# Antibody Fv variants against a Leyella stercorea antitoxin protein

The target is the toxin-antitoxin system antitoxin component ribbon-helix-helix domain protein from Leyella stercorea.

Target sequence: MKSLEINELRAKIKSLAERNRLATTDEERAAVAAEMNTLYKENEQAFTEALEALIKTTADAVQELHGRNRIK

Starting Fv, numbered sequentially along each chain: VH: QVQLQESGPGLVKPSETLSLTCTVSGFSVREYTLHWVRQAPGKGLEWLGVIVGEDVIFYNTPFTSRLTISVDTSKNQFSLKLSSVTAADTAVYYCARSRNGSDFHWGQGTLVTVSS VL: EIVLTQSPDFQSVTPKEKVTITCRASQSVSSYLHWYQQKPDQSPKLLIKHASTLASGIPSRFSGSGSGTDFTLTINSLEAEDAATYYCQQLNRVPWTFGQGTKLEIK

In silico complex, binder last:
């Protein structure tokens, strides 16, 4: 099982996400999806932690923008 | 109020692409983790994949080569394409949202039948 | 990925009895576990959110408990309309995963 540092995995995930954003064909999108799954299979725990950190960071940034106007 | 509604053709021919759209209200597609889930007749629930921030994707392993999830922020919609379908892809398809493992909502589901 | 294992797979039960269904997670899901009811030919219906919170419109005979790895759905005084398949689902981390289901039948 190949182990990667979580920051290195986050960078790889972000790079794949940018390729997906820029993709114009189904083949390009499938290649991104396959590489994402390869990263997951190589180190499931570290990948999951890296992905969750990216998801949480994105949600927190959006939530901060809107949180000023939120009334509990 | 928060609502998600799936739409698309109910019948798709084998080998073609299944295409569905989830139209949402009460939140922006940019603000949540967006999911697709399906359930084949007589079978359990199967998670297909997720998209966050328009570009971060993760698909369940069996679907990696055939699935595309995308977002259209101008219409406040996200979509599913599943290519090269067979009868095994006949299912009720659900869209859903989540954030931080909570605050989730499901659509009503739409049946897609793959048949000649 | 987090595997959810339900027990039992199937149970035939008498009306008015108490029914307990369990869901065990392969690693902690904190309290991010939901329970669904699905009747034949119908969409799944949310029963319990976040391990123990009753969803809107769900009868009080349904309750949920647990956190971490061990969770329980309880039906007090089973009704005939409770014949269904029940699923647990975790949302603590992607990929979302579901238990294999527990089918309840009425005797």
């Amino acid at each position: 099982m190949k182990s990667l540092e979580i920051n290195e995995l986050r960078a790889k995930i972000k790079s794949l996400a940018e390729r997906n954003r820029l993709a114009t064909t189904d083949e390009e999108r499938a290649a991104v999806a396959a590489e994402m799954n390869t990263l997951y299979k190589e180190n499931e725990q570290a990948f999951t932690e890296a992905l969750e950190a990216l998801i949480k960071t994105t949600a927190d940034a959006v939530q901060e923008l809107h949180g000023r106007n939120r009334i509990k | 109020q928060v609502q998600l509604q799936e739409s698309g053709p109910g019948l798709v021919k084998p080998s073609e692409t299944l295409s569905l759209t989830c139209t949402v209200s009460g939140f922006s597609v940019r603000e949540y983790t967006l999911h697709w889930v399906r359930q084949a007749p007589g079978k359990g629930l199967e998670w297909l994949g997720v998209i966050v921030g328009e570009d971060v994707i993760f698909y369940n392993t069996p679907f990696t080569s055939r699935l595309t999830i995308s977002v259209d922020t101008s219409k406040n919609q996200f979509s599913l394409k599943l290519s090269s379908v067979t009868a095994a892809d006949t299912a009720v398809y659900y869209c859903a949202r989540s954030r931080n493992g909570s605050d989730f909502h499901w659509g009503q589901g739409t049946l897609v039948t793959v048949s000649s | 990925e987090i595997v959810l294992t339900q027990s039992p797979d199937f149970q035939s039960v008498t009306p008015k009895e108490k029914v307990t269904i369990t869901c065990r997670a392969s690693q902690s899901v904190s309290s991010y576990l939901h329970w669904y009811q699905q009747k034949p030919d119908q969409s799944p219906k949310l029963l319990i959110k976040h391990a123990s919170t009753l969803a809107s419109g769900i009868p009080s005979r349904f309750s949920g408990s647990g956190s971490g790895t061990d969770f329980t759905l309880t039906i007090n005084s089973l009704e005939a309309e409770d014949a269904a398949t029940y699923y647990c689902q975790q949302l603590n981390r992607v990929p979302w995963t579901f238990g294999q289901g527990t089918k309840l039948e009425i005797k």

All structures and mutation effects here come from computational prediction, and none is measured.

## Heavy-chain E31Y and F58M

Heavy-chain E31Y with F58M is predicted to weaken binding greatly compared with the starting design. E31, in CDR-H1, has no consistent target contact, while F58, in CDR-H2, rests against target Y40, F47 and L51. Methionine is hydrophobic but lacks a flat ring to set against those aromatics. The variant cannot be placed reliably on the target, and either mutation could be responsible.

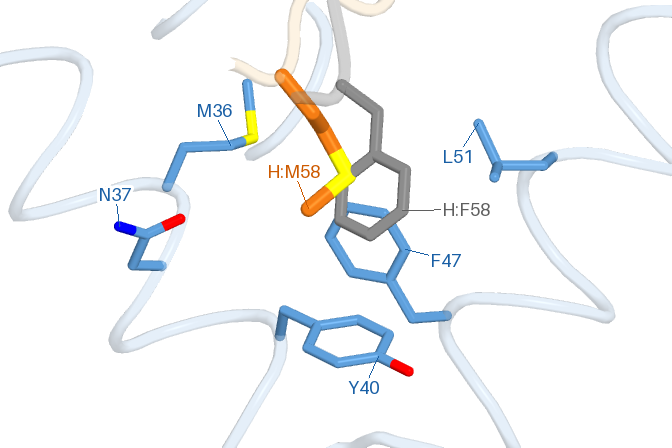
Heavy-chain F58M, with the old side chain in gray, the new one in orange, and target residues including Y40, F47 and L51 in blue. In every panel, a dashed line is a polar contact in that particular model; a bond that most other predictions lack is treated as absent in the text.

## Heavy-chain Y59M

Computed binding drops sharply with heavy-chain Y59M alone. This CDR-H2 tyrosine lies against target A33, and with methionine there is no dependable binding orientation. A small alanine leaves a shallow patch on a helix, which a broad, rigid ring probably covers better than a flexible chain.

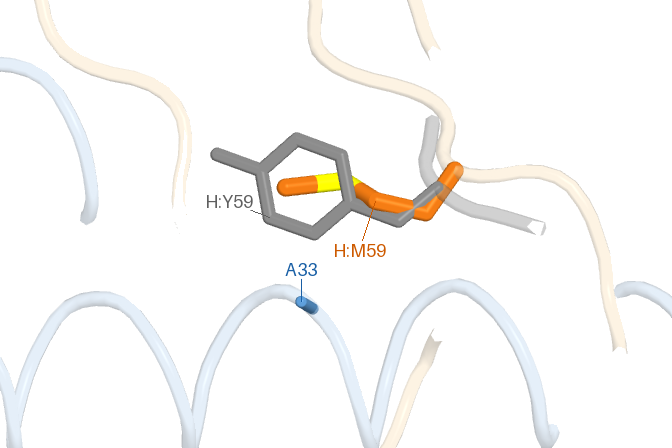
Heavy-chain Y59M beside target A33.

## Heavy-chain D55R, I57F, F58L and Y59R

Combining heavy-chain D55R, I57F, F58L and Y59R gives a much poorer predicted binder. All four are CDR-H2 contact positions: D55 meets target A17 and R21, I57 meets target N20, V32 and A33, and F58 and Y59 supply the rings just described. The variant adds positive charge and reshapes this whole surface. Its placement is uncertain, so the loss cannot be traced to one contact.

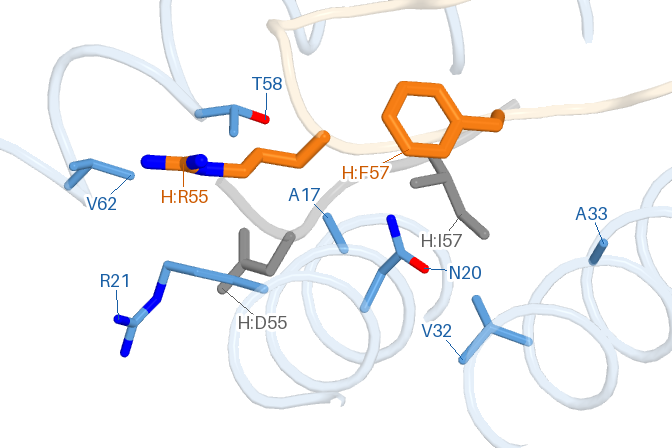
Heavy-chain D55R and I57F near target A17, N20, R21, V32 and A33.

## Heavy-chain D55H and light-chain R93E

The calculation strongly disfavors heavy-chain D55H paired with light-chain R93E. The first removes a negative charge beside target R21, and the second reverses the charge of a CDR-L3 residue touching target T48. Either might matter, but there is no trustworthy model of the new contacts.

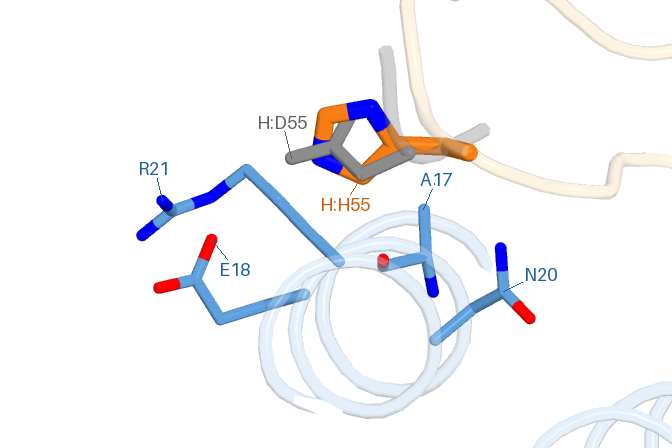
Heavy-chain D55H with target A17, E18, N20 and R21.

## Heavy-chain F58I and Y59F

Heavy-chain F58I plus Y59F is expected to reduce affinity substantially. Position 59, next to target A33, keeps its ring and loses only a hydroxyl. Position 58 trades its ring for a branched aliphatic group where it faced target Y40 and F47. That larger change is the likelier cause, though the variant neither isolates it nor settles into a clear pose.

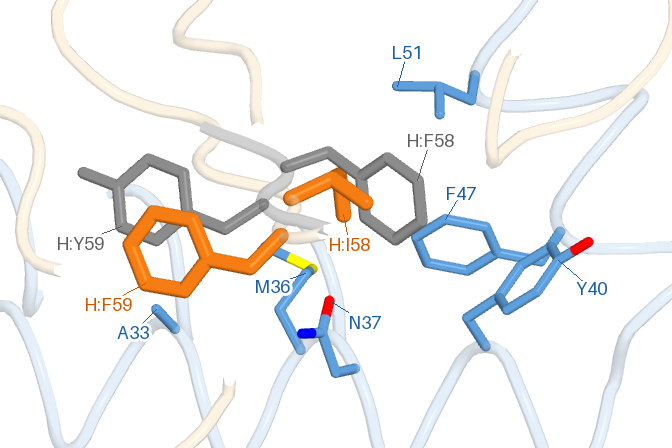
Heavy-chain F58I and Y59F near target A33, Y40, F47 and L51.

## Heavy-chain G53V, E54D, D55T and F58I

With heavy-chain G53V, E54D, D55T and F58I, computed binding goes far down. In CDR-H2, G53 and E54 make no stable target contact, although replacing glycine with valine can restrict a loop's shape. The other mutations remove the charge beside target R21 and the ring against target Y40. The resulting complex is too uncertain to interpret.

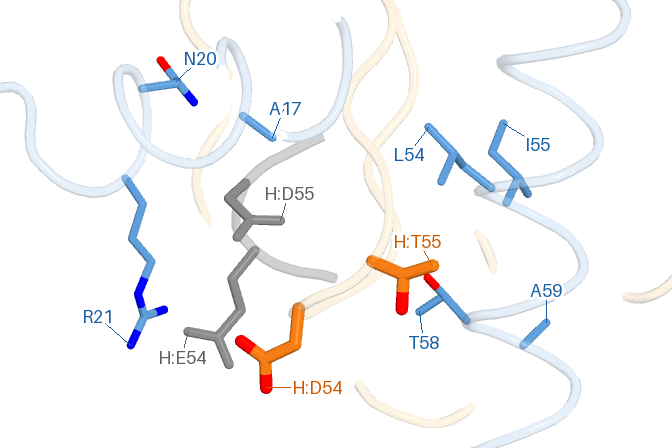
Heavy-chain D55T and E54D, with the variant laid onto the earlier design's pose, near target A17, N20, R21, L54 and I55.

## Heavy-chain D55R and F58V

Heavy-chain D55R with F58V is heavily disfavored by the calculation. Arginine could repel target R21, and valine may be too short to reach target Y40, F47 and L51. Both ideas rest on chemistry alone, since no reliable pose emerges. The starting Fv remains the best design so far.

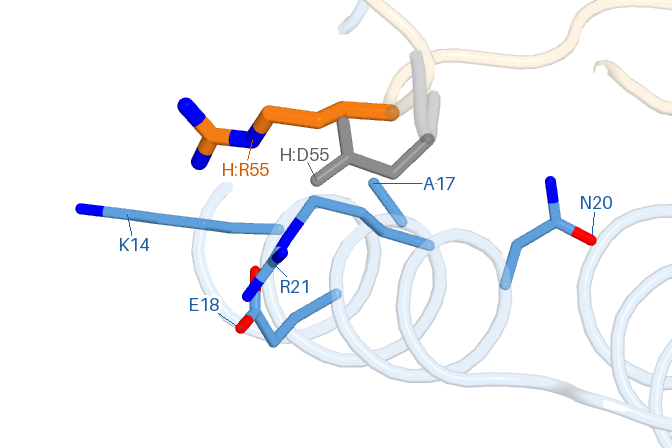
Heavy-chain D55R among target K14, A17, E18, N20 and R21.

## Heavy-chain D55N and R99I

Together, heavy-chain D55N and R99I are predicted to strengthen binding, and both are carried forward. N55 keeps the contacts with target A17 and R21 and adds a backbone hydrogen bond with target N20, suggesting that a neutral residue of aspartate's size fits well. In CDR-H3, R99 only grazes target A59, and I99 has no lasting contact.

Elsewhere, light-chain V94 gains packing and a backbone hydrogen bond with target Y40, while heavy-chain I57 and F58 lose touch with target N20 and L51, respectively. The benefit cannot be assigned to either mutation alone.

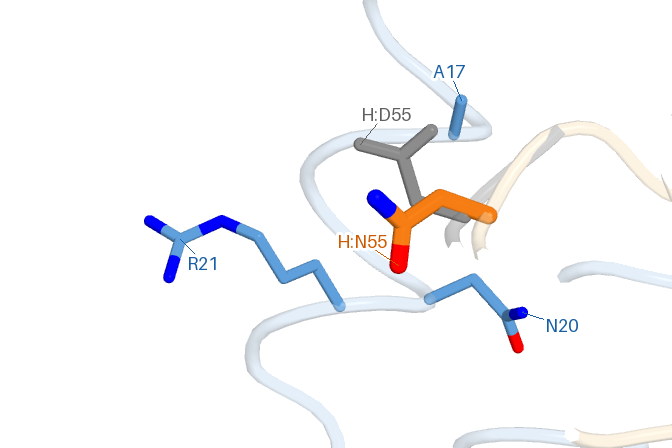
Heavy-chain D55N beside target A17, N20 and R21.

## Heavy-chain F58M

Made alone on the best design so far, heavy-chain F58M yields a far poorer predicted binder. Phenylalanine sits against target Y40 and F47, whereas the methionine variant finds no convincing placement. This isolates position 58 and suggests that hydrophobicity is not enough: the ring's shape and aromatic packing probably matter.

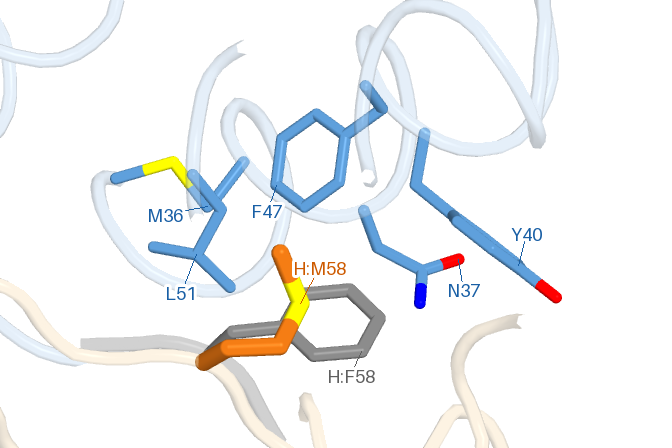
Heavy-chain F58M, with the variant laid onto the earlier design's pose, near target Y40, F47 and L51.

## Heavy-chain G101R

Computed binding goes up with heavy-chain G101R, which joins the best design so far. The CDR-H3 glycine only brushes target I55. Arginine reaches target E52, lies against it and forms a salt bridge, so the gain plausibly comes from giving that acidic residue a long, oppositely charged partner.

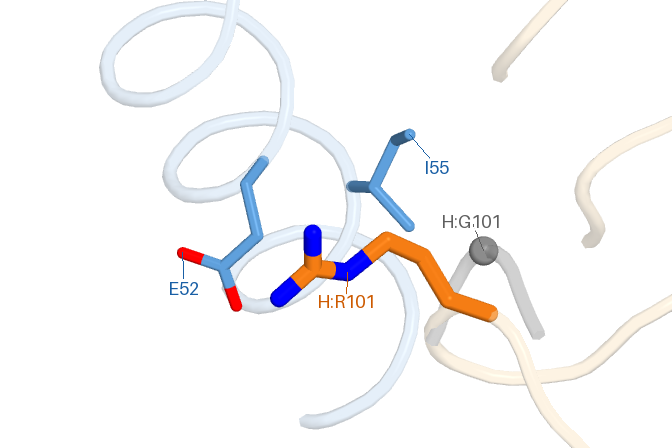
Heavy-chain G101R with target E52 and I55.

## Light-chain A55E

Light-chain A55E is expected to reduce affinity, so this variant is set aside. Neither alanine nor glutamate at this CDR-L2 position makes consistent contact with the target, and the contacts do not explain the result.

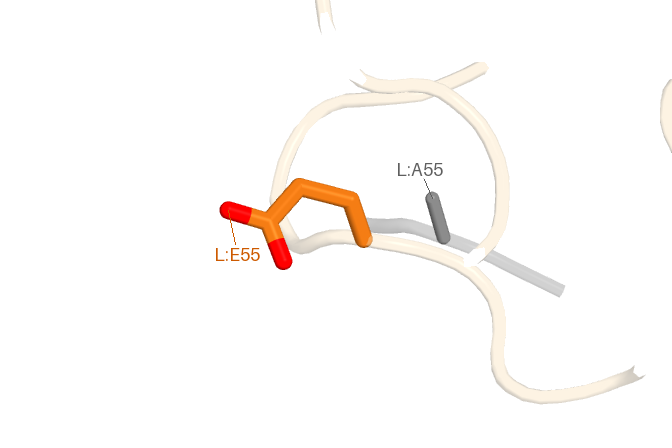
Light-chain A55E, with no target residue close enough to draw.

## Heavy-chain R101K and S102E, light-chain A55E and W96F

Heavy-chain R101K and S102E with light-chain A55E and W96F make a better predicted binder, and all four are kept. Heavy-chain K101 retains the salt bridge to target E52 without arginine's packing. In CDR-L3, light-chain W96 touches target I55, while the smaller F96 meets target T48. Neither new glutamate engages the target steadily.

Contacts also appear between heavy-chain V56 and target L51, heavy-chain T64 and target A34, and light-chain R93 and target Q45, perhaps reflecting a small shift in fit. The credit belongs to the combination. Light-chain A55E, disfavored alone, may simply be carried along.

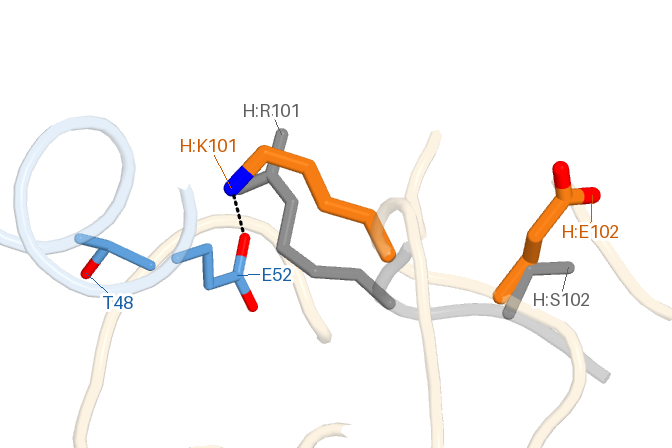
Heavy-chain R101K and S102E, with the old binder laid onto the new pose, near target T48 and E52.

## Heavy-chain R30E, G53S, F58R and K101D

Heavy-chain R30E, G53S, F58R and K101D are predicted to weaken binding severely. R30, in CDR-H1, only skims target K56, and G53 has no regular contact. The other two are likelier causes: F58R puts a charge where the ring met target N37, Y40 and F47, and K101D replaces the partner of target E52 with a like charge. No credible pose is available to check this.

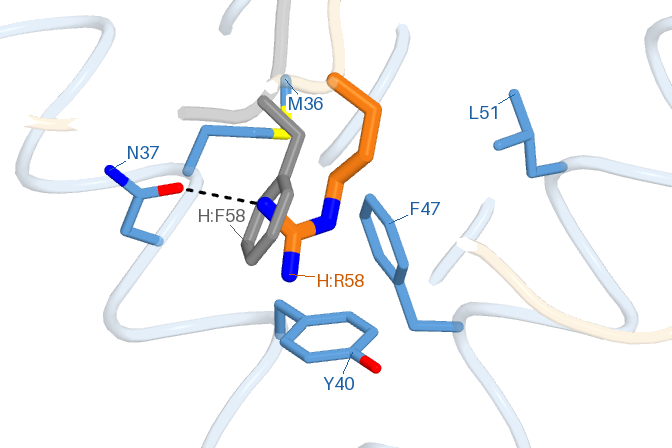
Heavy-chain F58R near target N37, Y40 and F47.

## Heavy-chain N55D and V56P

Computed binding falls steeply with heavy-chain N55D and V56P. D55 still touches target A17 and forms a salt bridge with target R21, but the backbone hydrogen bond to target N20 disappears. V56 nestles against target A17, L51 and L54, whereas proline only grazes target N20. Proline also constrains the backbone and lacks an amide hydrogen, so it may distort CDR-H2. The new salt bridge apparently cannot offset these losses.

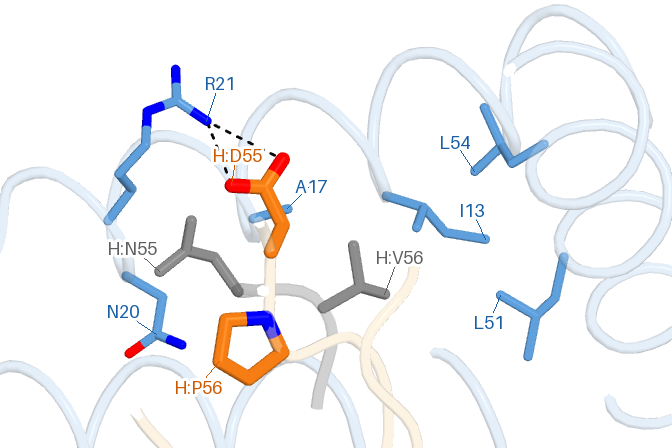
Heavy-chain N55D and V56P with target A17, N20, R21, L51 and L54.

## Heavy-chain K101Q and light-chain P95Q

Heavy-chain K101Q with light-chain P95Q leaves predicted binding about the same, and neither is kept. Heavy-chain Q101 gives up the salt bridge to target E52 and leans on target I55. In CDR-L3, light-chain Q95 rests against target Y40, which proline hardly reaches.

Heavy-chain E31 and F58 and light-chain R93 gain contacts with target V62, M36 and E44, respectively. Meanwhile, heavy-chain V56 and T64 lose target L51 and A34, and light-chain V94 loses its hydrogen bond to target Y40. The gains and losses seem to cancel.

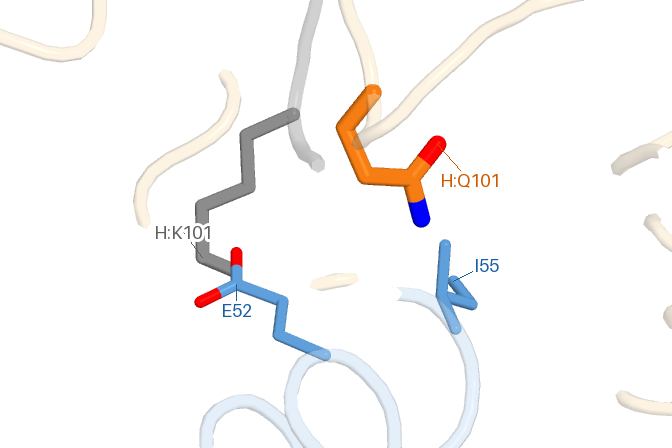
Heavy-chain K101Q, with the old binder laid onto the new pose, beside target E52 and I55.

## What the predictions favor

The best design overall carries heavy-chain D55N, R99I, G101K and S102E with light-chain A55E and W96F. It is a far better predicted binder than the start, with a confidently modelled interface.

Its sequence: VH: QVQLQESGPGLVKPSETLSLTCTVSGFSVREYTLHWVRQAPGKGLEWLGVIVGENVIFYNTPFTSRLTISVDTSKNQFSLKLSSVTAADTAVYYCARSINKEDFHWGQGTLVTVSS VL: EIVLTQSPDFQSVTPKEKVTITCRASQSVSSYLHWYQQKPDQSPKLLIKHASTLESGIPSRFSGSGSGTDFTLTINSLEAEDAATYYCQQLNRVPFTFGQGTKLEIK

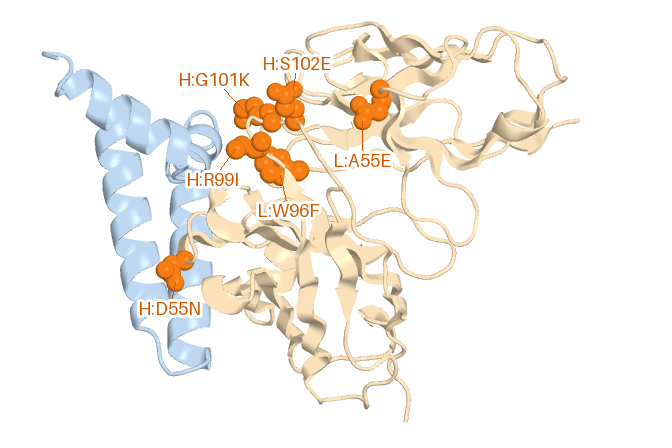
The whole final complex, with the target in pale blue, the binder in pale orange and side chains that differ from the start as orange spheres.

CDR-H2 carries much of the interface. The predictions favor heavy-chain F58 against target Y40 and F47, and heavy-chain Y59 over target A33, both supported by single mutations. They also favor a compact, neutral heavy-chain N55 near target N20 and a hydrophobic heavy-chain V56 against target A17, L51 and L54, although that evidence comes from combined mutations.

At heavy-chain position 101, a long positive side chain facing target E52 is favored over glycine, though glutamine is tolerated alongside light-chain P95Q. Light-chain R93, V94 and F96 complete the modelled interface around target Y40, Q45, F47 and T48.

The predictions argue against replacing either CDR-H2 ring, even with a hydrophobic methionine. More tentatively, they disfavor arginine or histidine at heavy-chain 55, proline at heavy-chain 56 and a negative charge facing target E52.